Substitutions in an antibody Fv modelled against 8-oxo-dGTP diphosphatase

The target is 8-oxo-dGTP diphosphatase from Actinomycetes.

Target sequence: MPNQIIVAGAIIADCTLLVAQRDRPPELAGRWELPGGKVRAGETEPEALARELAEELGVEVAVGERLGGDIDLDSTATLRAYRVELIGGRPHPREHRALRWVTAAELHAVDWVPADRGWLAALADAL

Starting Fv, numbered sequentially along each chain: VH: QVQLVQSGAEVKKPGASVKVSCKAFGYTFTGYYIHWVRQAPGQGLEWVGWINPRTGATNYAQKFQGRVTMTRDTSISTAYMELSRLRSDDTAVYYCARYAPSEARLAIWGQGTMVTVSS VL: DIQMTQSPSSVSASVGDRVTIACRASESIDDDLNWYQQRPGKAPQLLIYAADTLQSGVPSRFSGSGSGTDFTLTINSLQPEDFATYYCQQSKSSPGTFGGGTKLEIK

Folding the sequences together gives this model.
């Protein structure tokens, strides 16, 4: 079976990181993540991430370098994070329950979606 | 104190080039894009482009493509805008401004650099 | 590019007057609209961002409103220092385009 790539954006601005609160499914509702989504056929990973962030947050972004390592959800999906910079618009929670800007000091206190905790060291270094 | 300090006024002849500097103080230079905006005498504000000081990536307004080059030197927290093949309608005050991406605004502006192009 | 149209291009008013300046975007920019004041010989200064949020240190006689394509800057009870040129700017997408400006002159 093809392995699904899921891209996530570490949006860093003003020395803070944007985290987005999940609204679904019930077992993840209320937890915080790096926003992103699935890569579609015919897209590069940066193209998919820019598309997902435009849809979810209403922003124009520059997708930069990989951040942290791959996170395997199971035998069928791999998560990849990218550093992202805002170049237009302010983020709005179009699909998330809430958005929050967090400092490096706040990073470990965030109630993360479990998989995203694998990026905490890389996120702390980037802030 | 957070501020941007620009180089002094320039007088140039048509066909020459000018390089304006913008030195940043009081913040992490690589953390914020620098936008360049110009204003001809008696005219409105015109966006020229931006630079990402961390990566050196740039984006220029279409009318300046091929004539403008934006660079930076992170070791001295300074951004530069160079405009070539100058003509009289390039006479303007050139501003640098720091982009605050979380609020999508230009809150910190340099004092401006007057560039006069005359024969 | 998103085009920004300001009106009027100039206005004459007296100290104490209420003035309203309009800005229209060629397409929806949500609330990503900024207002700048420029006094003669000075760099622009940010007054309002996100359509209606006052920048720190800006007097409460300034207010902004609107979303989508139509936006308004209002100055209540004009003061002598308010006679300047005002610009809107969309910050929804690059390039962040400016309106043509509105010059506010003393009557």
């Amino acid at each position: 079976m093809p392995n699904q790539i899921i891209v996530a954006g570490a949006i860093i601005a003003d020395c803070t990181l944007l985290v987005a609160q999940r609204d679904r499914p019930p077992e993840l509702a209320g937890r915080w993540e790096l926003p992103g989504g699935k890569v579609r056929a015919g897209e590069t990973e940066p193209e998919a991430l820019a598309r997902e962030l435009a849809e979810e947050l209403g922003v124009e972004v520059a997708v930069g370098e990989r951040l942290g390592g791959d996170i395997d959800l199971d035998s069928t999906a791999t998560l990849r994070a990218y550093r992202v910079e805002l170049i237009g618009g302010r983020p709005h929670p179009r699909e998330h329950r809430a958005l929050r800007w967090v400092t490096a000091a706040e990073l470990h206190a965030v109630d993360w979606v479990p998989a995203d905790r694998g990026w905490l060291a890389a996120l702390a270094d980037a802030l | 104190q957070v501020q941007l300090v620009q180089s002094g006024a320039e007088v140039k002849k048509p066909g020459a080039s000018v390089k304006v500097s913008c030195k940043a103080f009081g913040y992490t230079f690589t953390g914020y894009y620098i936008h360049w905006v110009r204003q001809a005498p008696g005219q409105g504000l015109e966006w020229v482009g931006w630079i990402n000081p961390r990566t050196g990536a740039t984006n220029y307004a279409q009318k300046f493509q091929g004539r403008v080059t934006m660079t930076r030197d992170t070791s001295i927290s300074t951004a530069y805008m160079e405009l070539s093949r100058l003509r009289s309608d390039d006479t303007a005050v050139y501003y640098c401004a720091r982009y605050a991406p979380s609020e999508a605004r230009l809150a910190i502006w340099g004092q401006g650099t007057m560039v006069t192009v005359s024969s | 590019d998103i085009q920004m149209t300001q009106s009027p291009s100039s206005v004459s008013a007296s100290v104490g007057d209420r003035v309203t300046i309009a800005c229209r975007a060629s397409e929806s920019i949500d609330d990503d609209l900024n207002w700048y004041q420029q006094r003669p010989g000075k760099a622009p200064q940010l007054l309002i961002y996100a359509a209606d949020t006052l920048q720190s240190g800006v007097p409460s006689r300034f207010s902004g409103s609107g979303s989508g394509t139509d936006f308004t800057l209002t100055i209540n009870s004009l003061q002598p220092e308010d006679f300047a040129t005002y610009y809107c700017q969309q910050s929804k997408s690059s390039p962040g385009t400016f309106g043509g400006g509105t010059k506010l002159e003393i009557k």

All structures and effects are computed rather than measured, each effect reflecting how a structure prediction model rates the interface.

Trial 1. VL D32N, in CDR-L1, gives a better predicted binder than the starting design. Both side chains rest against target G89 and hydrogen-bond to the backbone of target R90, so these contacts do not explain the gain. A backbone partner needs no countercharge, and a neutral amide may be easier to bury than a carboxylate. This variant becomes the template, the running best on which further substitutions are made.

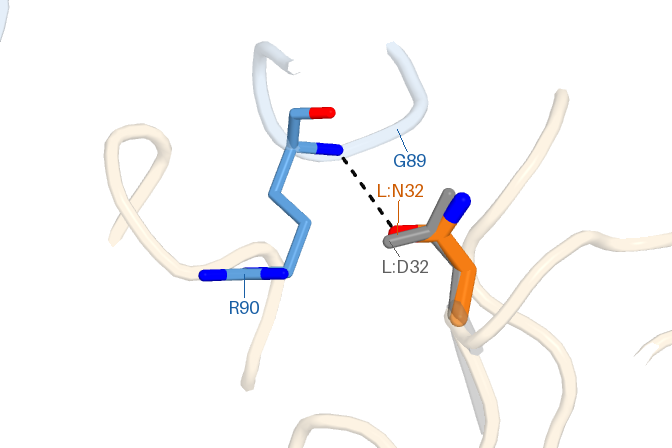
VL D32N beside target G89 and R90, with the old side chain in gray, the new one in orange and target residues in blue. Each close-up shows one of several predicted models, with close polar atoms joined by dashes; the description keeps to bonds found in a majority of the models.

Trial 2. With VH W50F, in CDR-H2, the design ranks lower than the template. Phenylalanine still meets target I87, but its smaller ring probably covers that hydrophobic side chain less fully. Elsewhere, VH Y33 gains a hydrogen bond to the backbone of target L86, while VH E103 loses a salt bridge to target R90 and VH A104 loses contact with target G89.

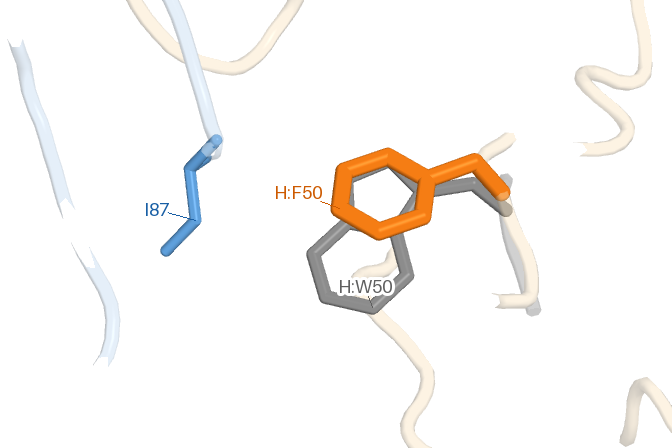
VH W50F with target I87.

Trial 3. VH E103Q, in CDR-H3, leaves the ranking essentially unchanged. The glutamate forms a salt bridge with target R90, which the neutral glutamine only grazes. That pairing therefore seems dispensable, perhaps because VL D31 also offers the arginine a negative charge. The template is kept.

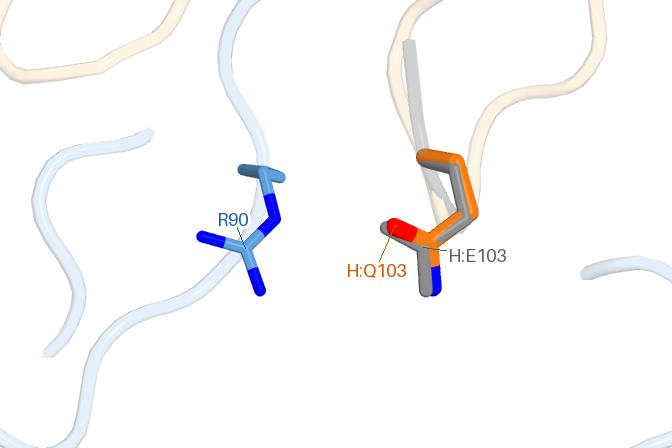
VH E103Q with target R90.

Trial 4. The CDR-H3 substitution VH P101K comes out behind in the prediction. Lysine keeps the proline's contact with target A13 and adds a backbone hydrogen bond to target D14 and a salt bridge to target E85. These additions do not account for the decline. The cost of confining a long, charged side chain may outweigh them.

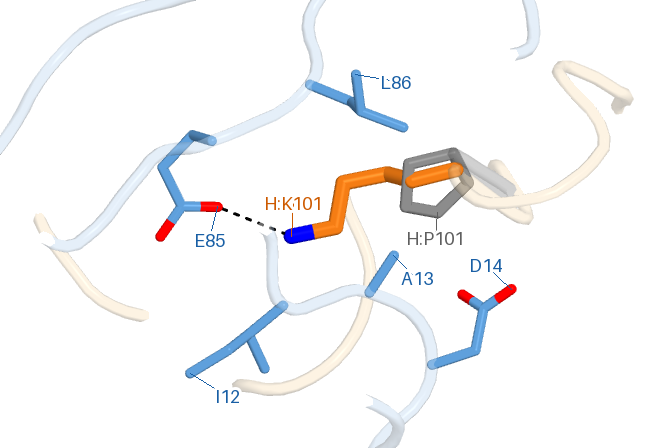
VH P101K among target I12, A13, D14, E85 and L86.

Trial 5. VH W50I yields a poorer predicted binder. Tryptophan lies against target I87, whereas isoleucine makes no lasting contact with the target. Together with trial 2, this suggests that hydrophobic character alone is insufficient and that the reach and breadth of the indole ring matter.

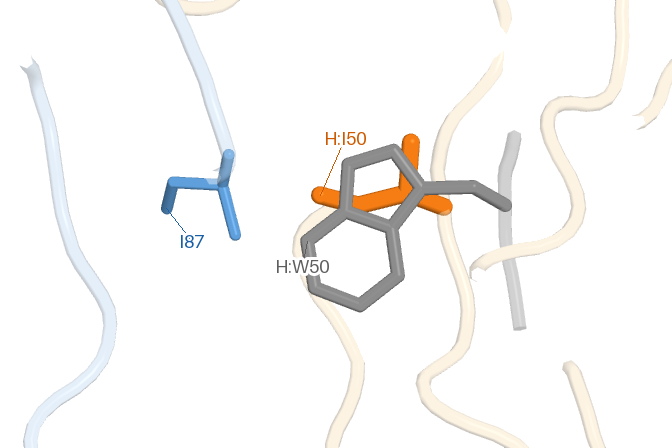
VH W50I with target I87.

Trial 6. When VL D31Y in CDR-L1 is combined with VL S91Y in CDR-L3, the modelled interface deteriorates sharply. VL D31 makes a salt bridge with target R90 and a hydrogen bond to target H92, and its replacement merely brushes the arginine. VL Y91 retains the main-chain hydrogen bond to target G89. VH E103 also loses its salt bridge, and VH A104 shifts from target G89 to R90. Depriving that arginine of both acidic partners is a plausible cause, although neither substitution is tested alone.

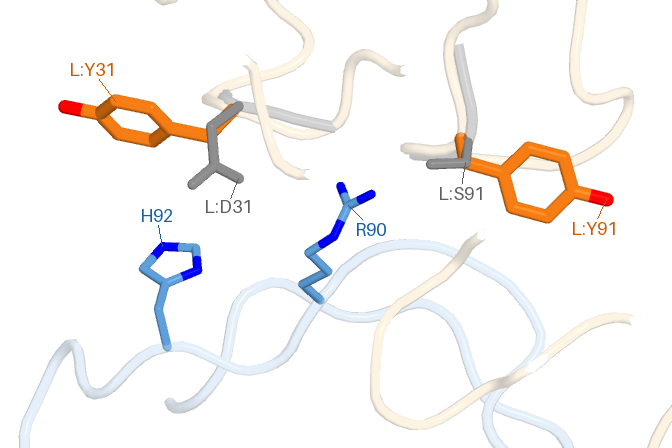
VL D31Y and VL S91Y with target R90 and H92.

Trial 7. VH T28I, in CDR-H1, ranks about level with the template. Threonine has no consistent target contact here, and isoleucine only just reaches target C15. Extra hydrophobic surface seems to offer little at this edge of the interface, and the substitution is not carried forward.

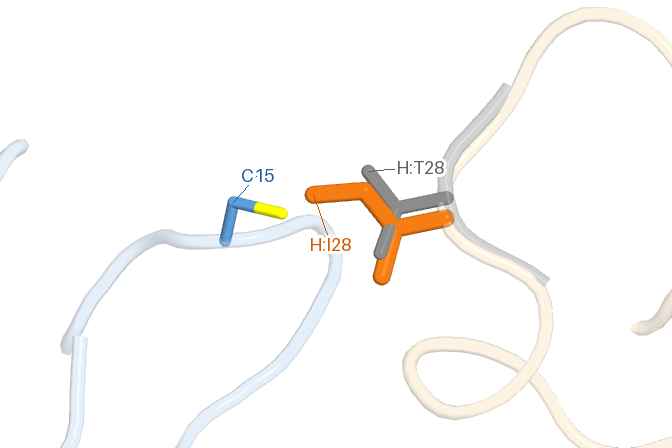
VH T28I near target C15.

Trial 8. VH Y32K in CDR-H1 and VL K92E in CDR-L3 together rank far lower. At VH 32, aromatic packing against target D14 gives way to a salt bridge. At VL 92, the main-chain bond to target G89 persists and a positive charge near target R94 disappears. Both changes look electrostatically favorable, and the accompanying loss of the VH E103 salt bridge is tolerated in trial 3. The contacts thus leave the large drop unexplained, though either original side chain may contribute through its shape.

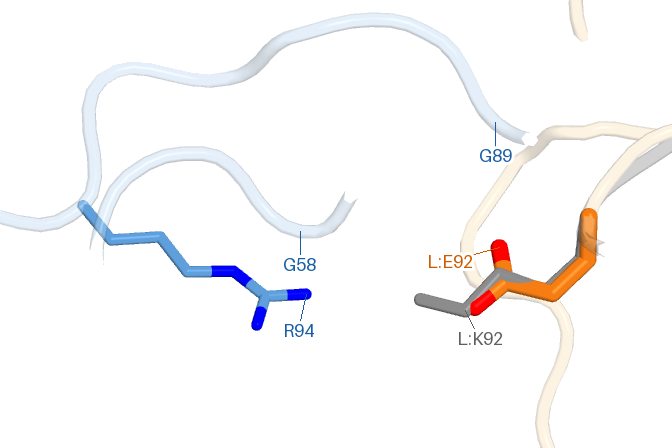
VL K92E with target G58, G89 and R94.

Trial 9. The variant carrying VH P101V and VL K92Q is a much poorer predicted binder. Valine touches target L86 as well as A13. Glutamine keeps the main-chain bond to target G89, removes the like charge near target R94 and hydrogen-bonds to the backbone of target G58. VH S102 gains a backbone hydrogen bond to target D14, but VH E103 loses its bridge to target R90 and VH A104 its packing against target G89. CDR-H3 may be sitting less favorably, but the effect cannot be assigned to either substitution.

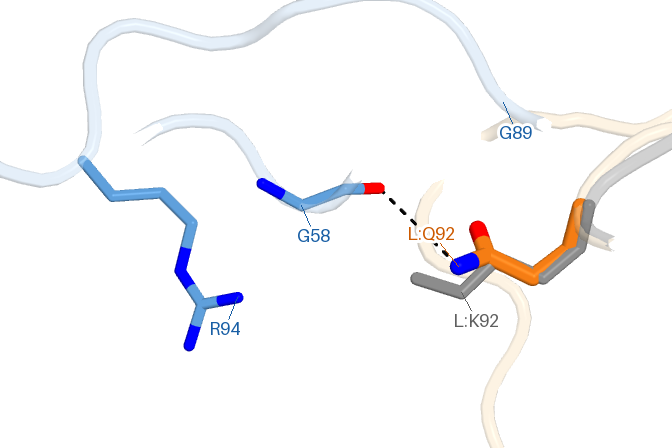
VL K92Q with target G58, G89 and R94.

Trial 10. VH S102Y, in CDR-H3, makes no appreciable difference to the prediction. Serine hydrogen-bonds to target D14 and touches target W101. Tyrosine spreads across target A13, D14 and W101, with hydrogen bonds to target T16 and the A13 backbone, and VH P101 now reaches target L86. The site appears to have room for a ring, but the new contacts may only offset the lost serine bond. The template stays as it is.

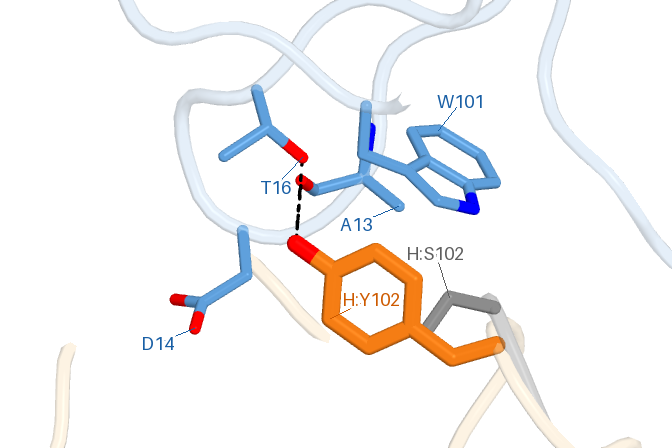
VH S102Y among target A13, D14, T16 and W101.

Trial 11. The CDR-H2 pair VH N52D and VH R54Y comes out behind the template. The arginine forms salt bridges with target E65 and E85 and lies against target R83 despite their like charges, whereas tyrosine finds no stable contact. At VH 52, an asparagine that just reaches target E85 becomes a negative charge beside it. VL D31 gains some packing against target R90. Both substitutions plausibly suit the acidic patch less well, though their shares cannot be separated.

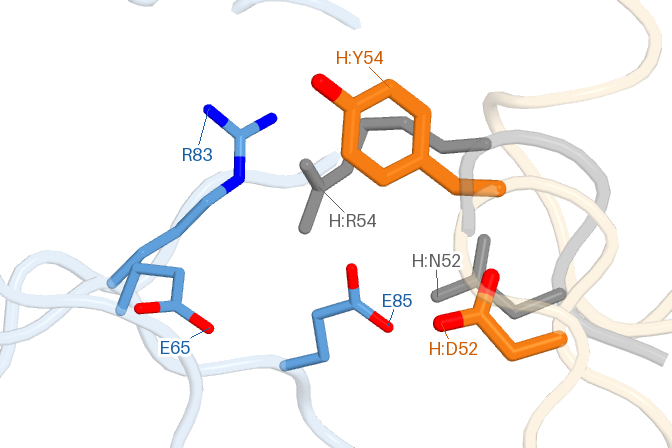
VH N52D and VH R54Y with target E65, R83 and E85.

Trial 12. With VL N32W, the design ranks far lower. Asparagine fits against target G89 and bonds to the backbone of target R90, but the tryptophan variant cannot be placed on the target with confidence. A likely reading is that this close approach to the target's main chain leaves no space for an indole.

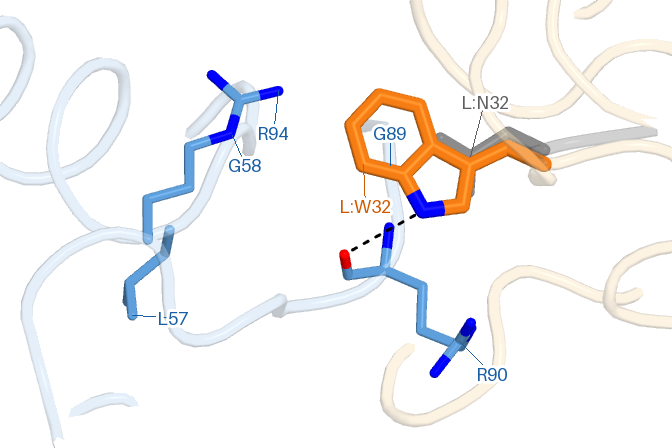
VL N32W with target L57, G58, G89, R90 and R94.

Trial 13. The modelled interface deteriorates with VL S91N and VL K92Q. VL 91 keeps its main-chain hydrogen bond to target G89, but VL 92 loses its own and only skims target G58, E60, G88 and G89. The VH E103 salt bridge is also lost. A looser hold on target G89 may be responsible, but the same glutamine keeps that bond in trial 9, so its loss seems to depend on the accompanying substitution.

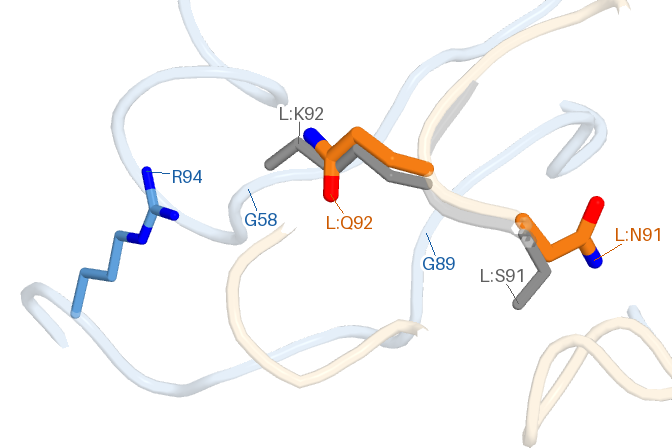
VL S91N and VL K92Q with target G58, G89 and R94.

Trial 14. VH P101A comes out ahead in the prediction. Proline rests on target A13, whereas alanine touches target L86 and makes a backbone hydrogen bond to target D14, as VH S102 now does too. Removing proline frees a backbone NH and relaxes the loop's geometry. Lysine also makes the bond in trial 4 yet ranks lower, so the benefit probably requires a small side chain as well. This variant becomes the template.

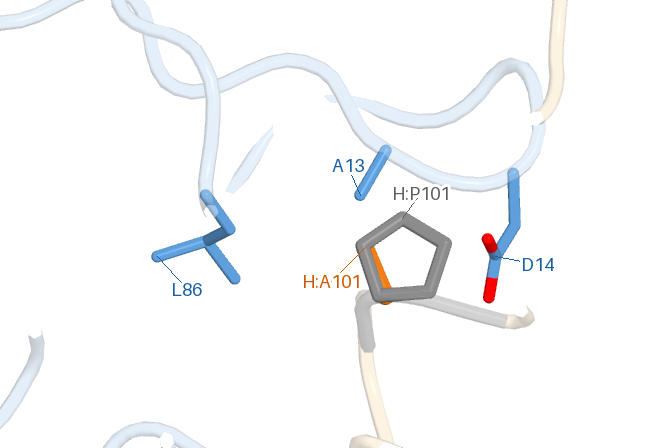
VH P101A with target A13, D14 and L86.

Trial 15. With VH A107D in CDR-H3 and VL G96T in CDR-L3, the modelled interface improves. Neither position is in steady contact with the target before or after, so direct contacts offer no explanation. An effect on loop shape or on VH–VL pairing is possible, from either substitution or both. Both enter the template.

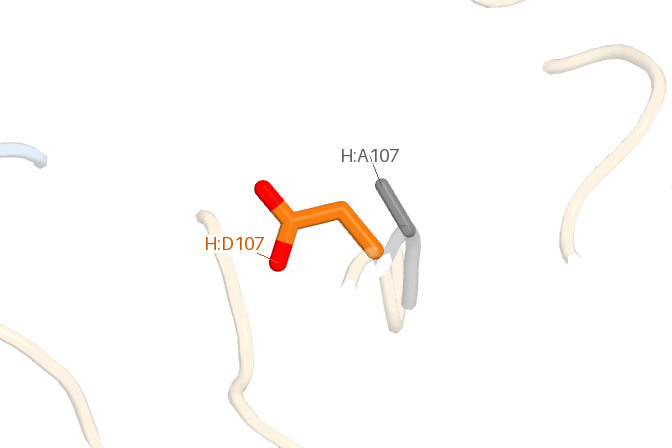
VH A107D, with no target residue near enough to be drawn.

Trial 16. Combining VH A101I and VH A104K in CDR-H3 produces a much poorer predicted binder. In the template, VH A101 bonds through its backbone to target D14 and VH A104 sits against target G89. The variant has no reliable modelled placement, so its contacts cannot be read. Crowding by one or both larger side chains is a reasonable inference, and the template is retained.

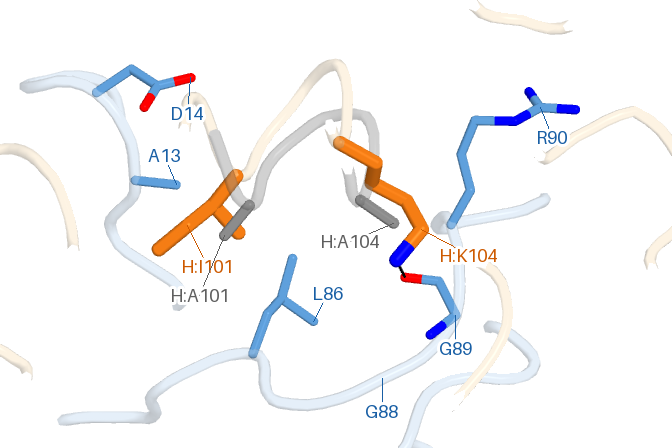
VH A101I and VH A104K with target A13, D14, L86, G88, G89 and R90.

The best design overall is the template from trial 15, which carries VL D32N, VL G96T, VH P101A and VH A107D. It ranks far higher than the starting design, and its interface is predicted with confidence.

Final sequences: VH: QVQLVQSGAEVKKPGASVKVSCKAFGYTFTGYYIHWVRQAPGQGLEWVGWINPRTGATNYAQKFQGRVTMTRDTSISTAYMELSRLRSDDTAVYYCARYAASEARLDIWGQGTMVTVSS VL: DIQMTQSPSSVSASVGDRVTIACRASESIDDNLNWYQQRPGKAPQLLIYAADTLQSGVPSRFSGSGSGTDFTLTINSLQPEDFATYYCQQSKSSPTTFGGGTKLEIK

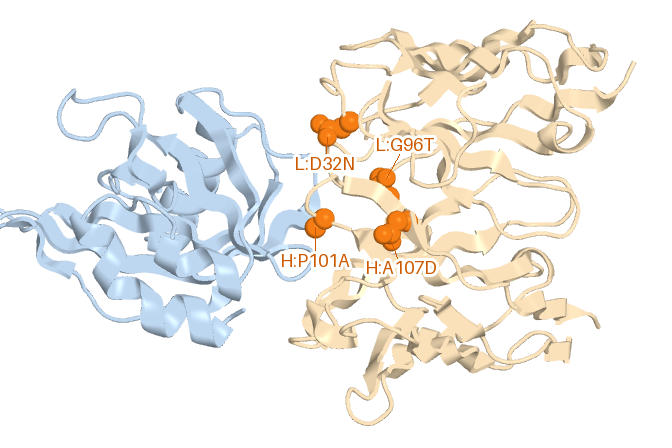
The whole final complex, with the target in pale blue, the binder in pale orange and side chains that differ from the start as orange spheres.

The predictions favor a binder that fits closely around the target's stretch from E85 to R94. Target I87 is covered by the aromatic rings of VH Y33 and VH W50, with tryptophan preferred over phenylalanine or isoleucine at VH 50. Target G89 is held by main-chain hydrogen bonds from VL S91 and VL K92 and by the compact side chains of VH A104 and VL N32. At VL 32, a neutral amide does better than an acid.

Around this center, the favored design offers complementary charges: VH R54 for target E65 and E85, VL D31 for target R90, and VL D30 for target R94. The charge of VH E103 appears optional. Target D14 is met by VH Y32, VH S102 and the backbone of VH 101, where alanine is the best residue tried. VH D107 and VL T96 are favored as a pair, without steady contact with the target.

The predictions argue against bulk at VL 32 and lysine at VH 101. On the evidence of paired substitutions, they also discourage enlarging VH 101 and VH 104 or replacing VH R54, VL D31 or VL K92. Added contacts and seemingly better charge matches do not by themselves make a better predicted binder against this target.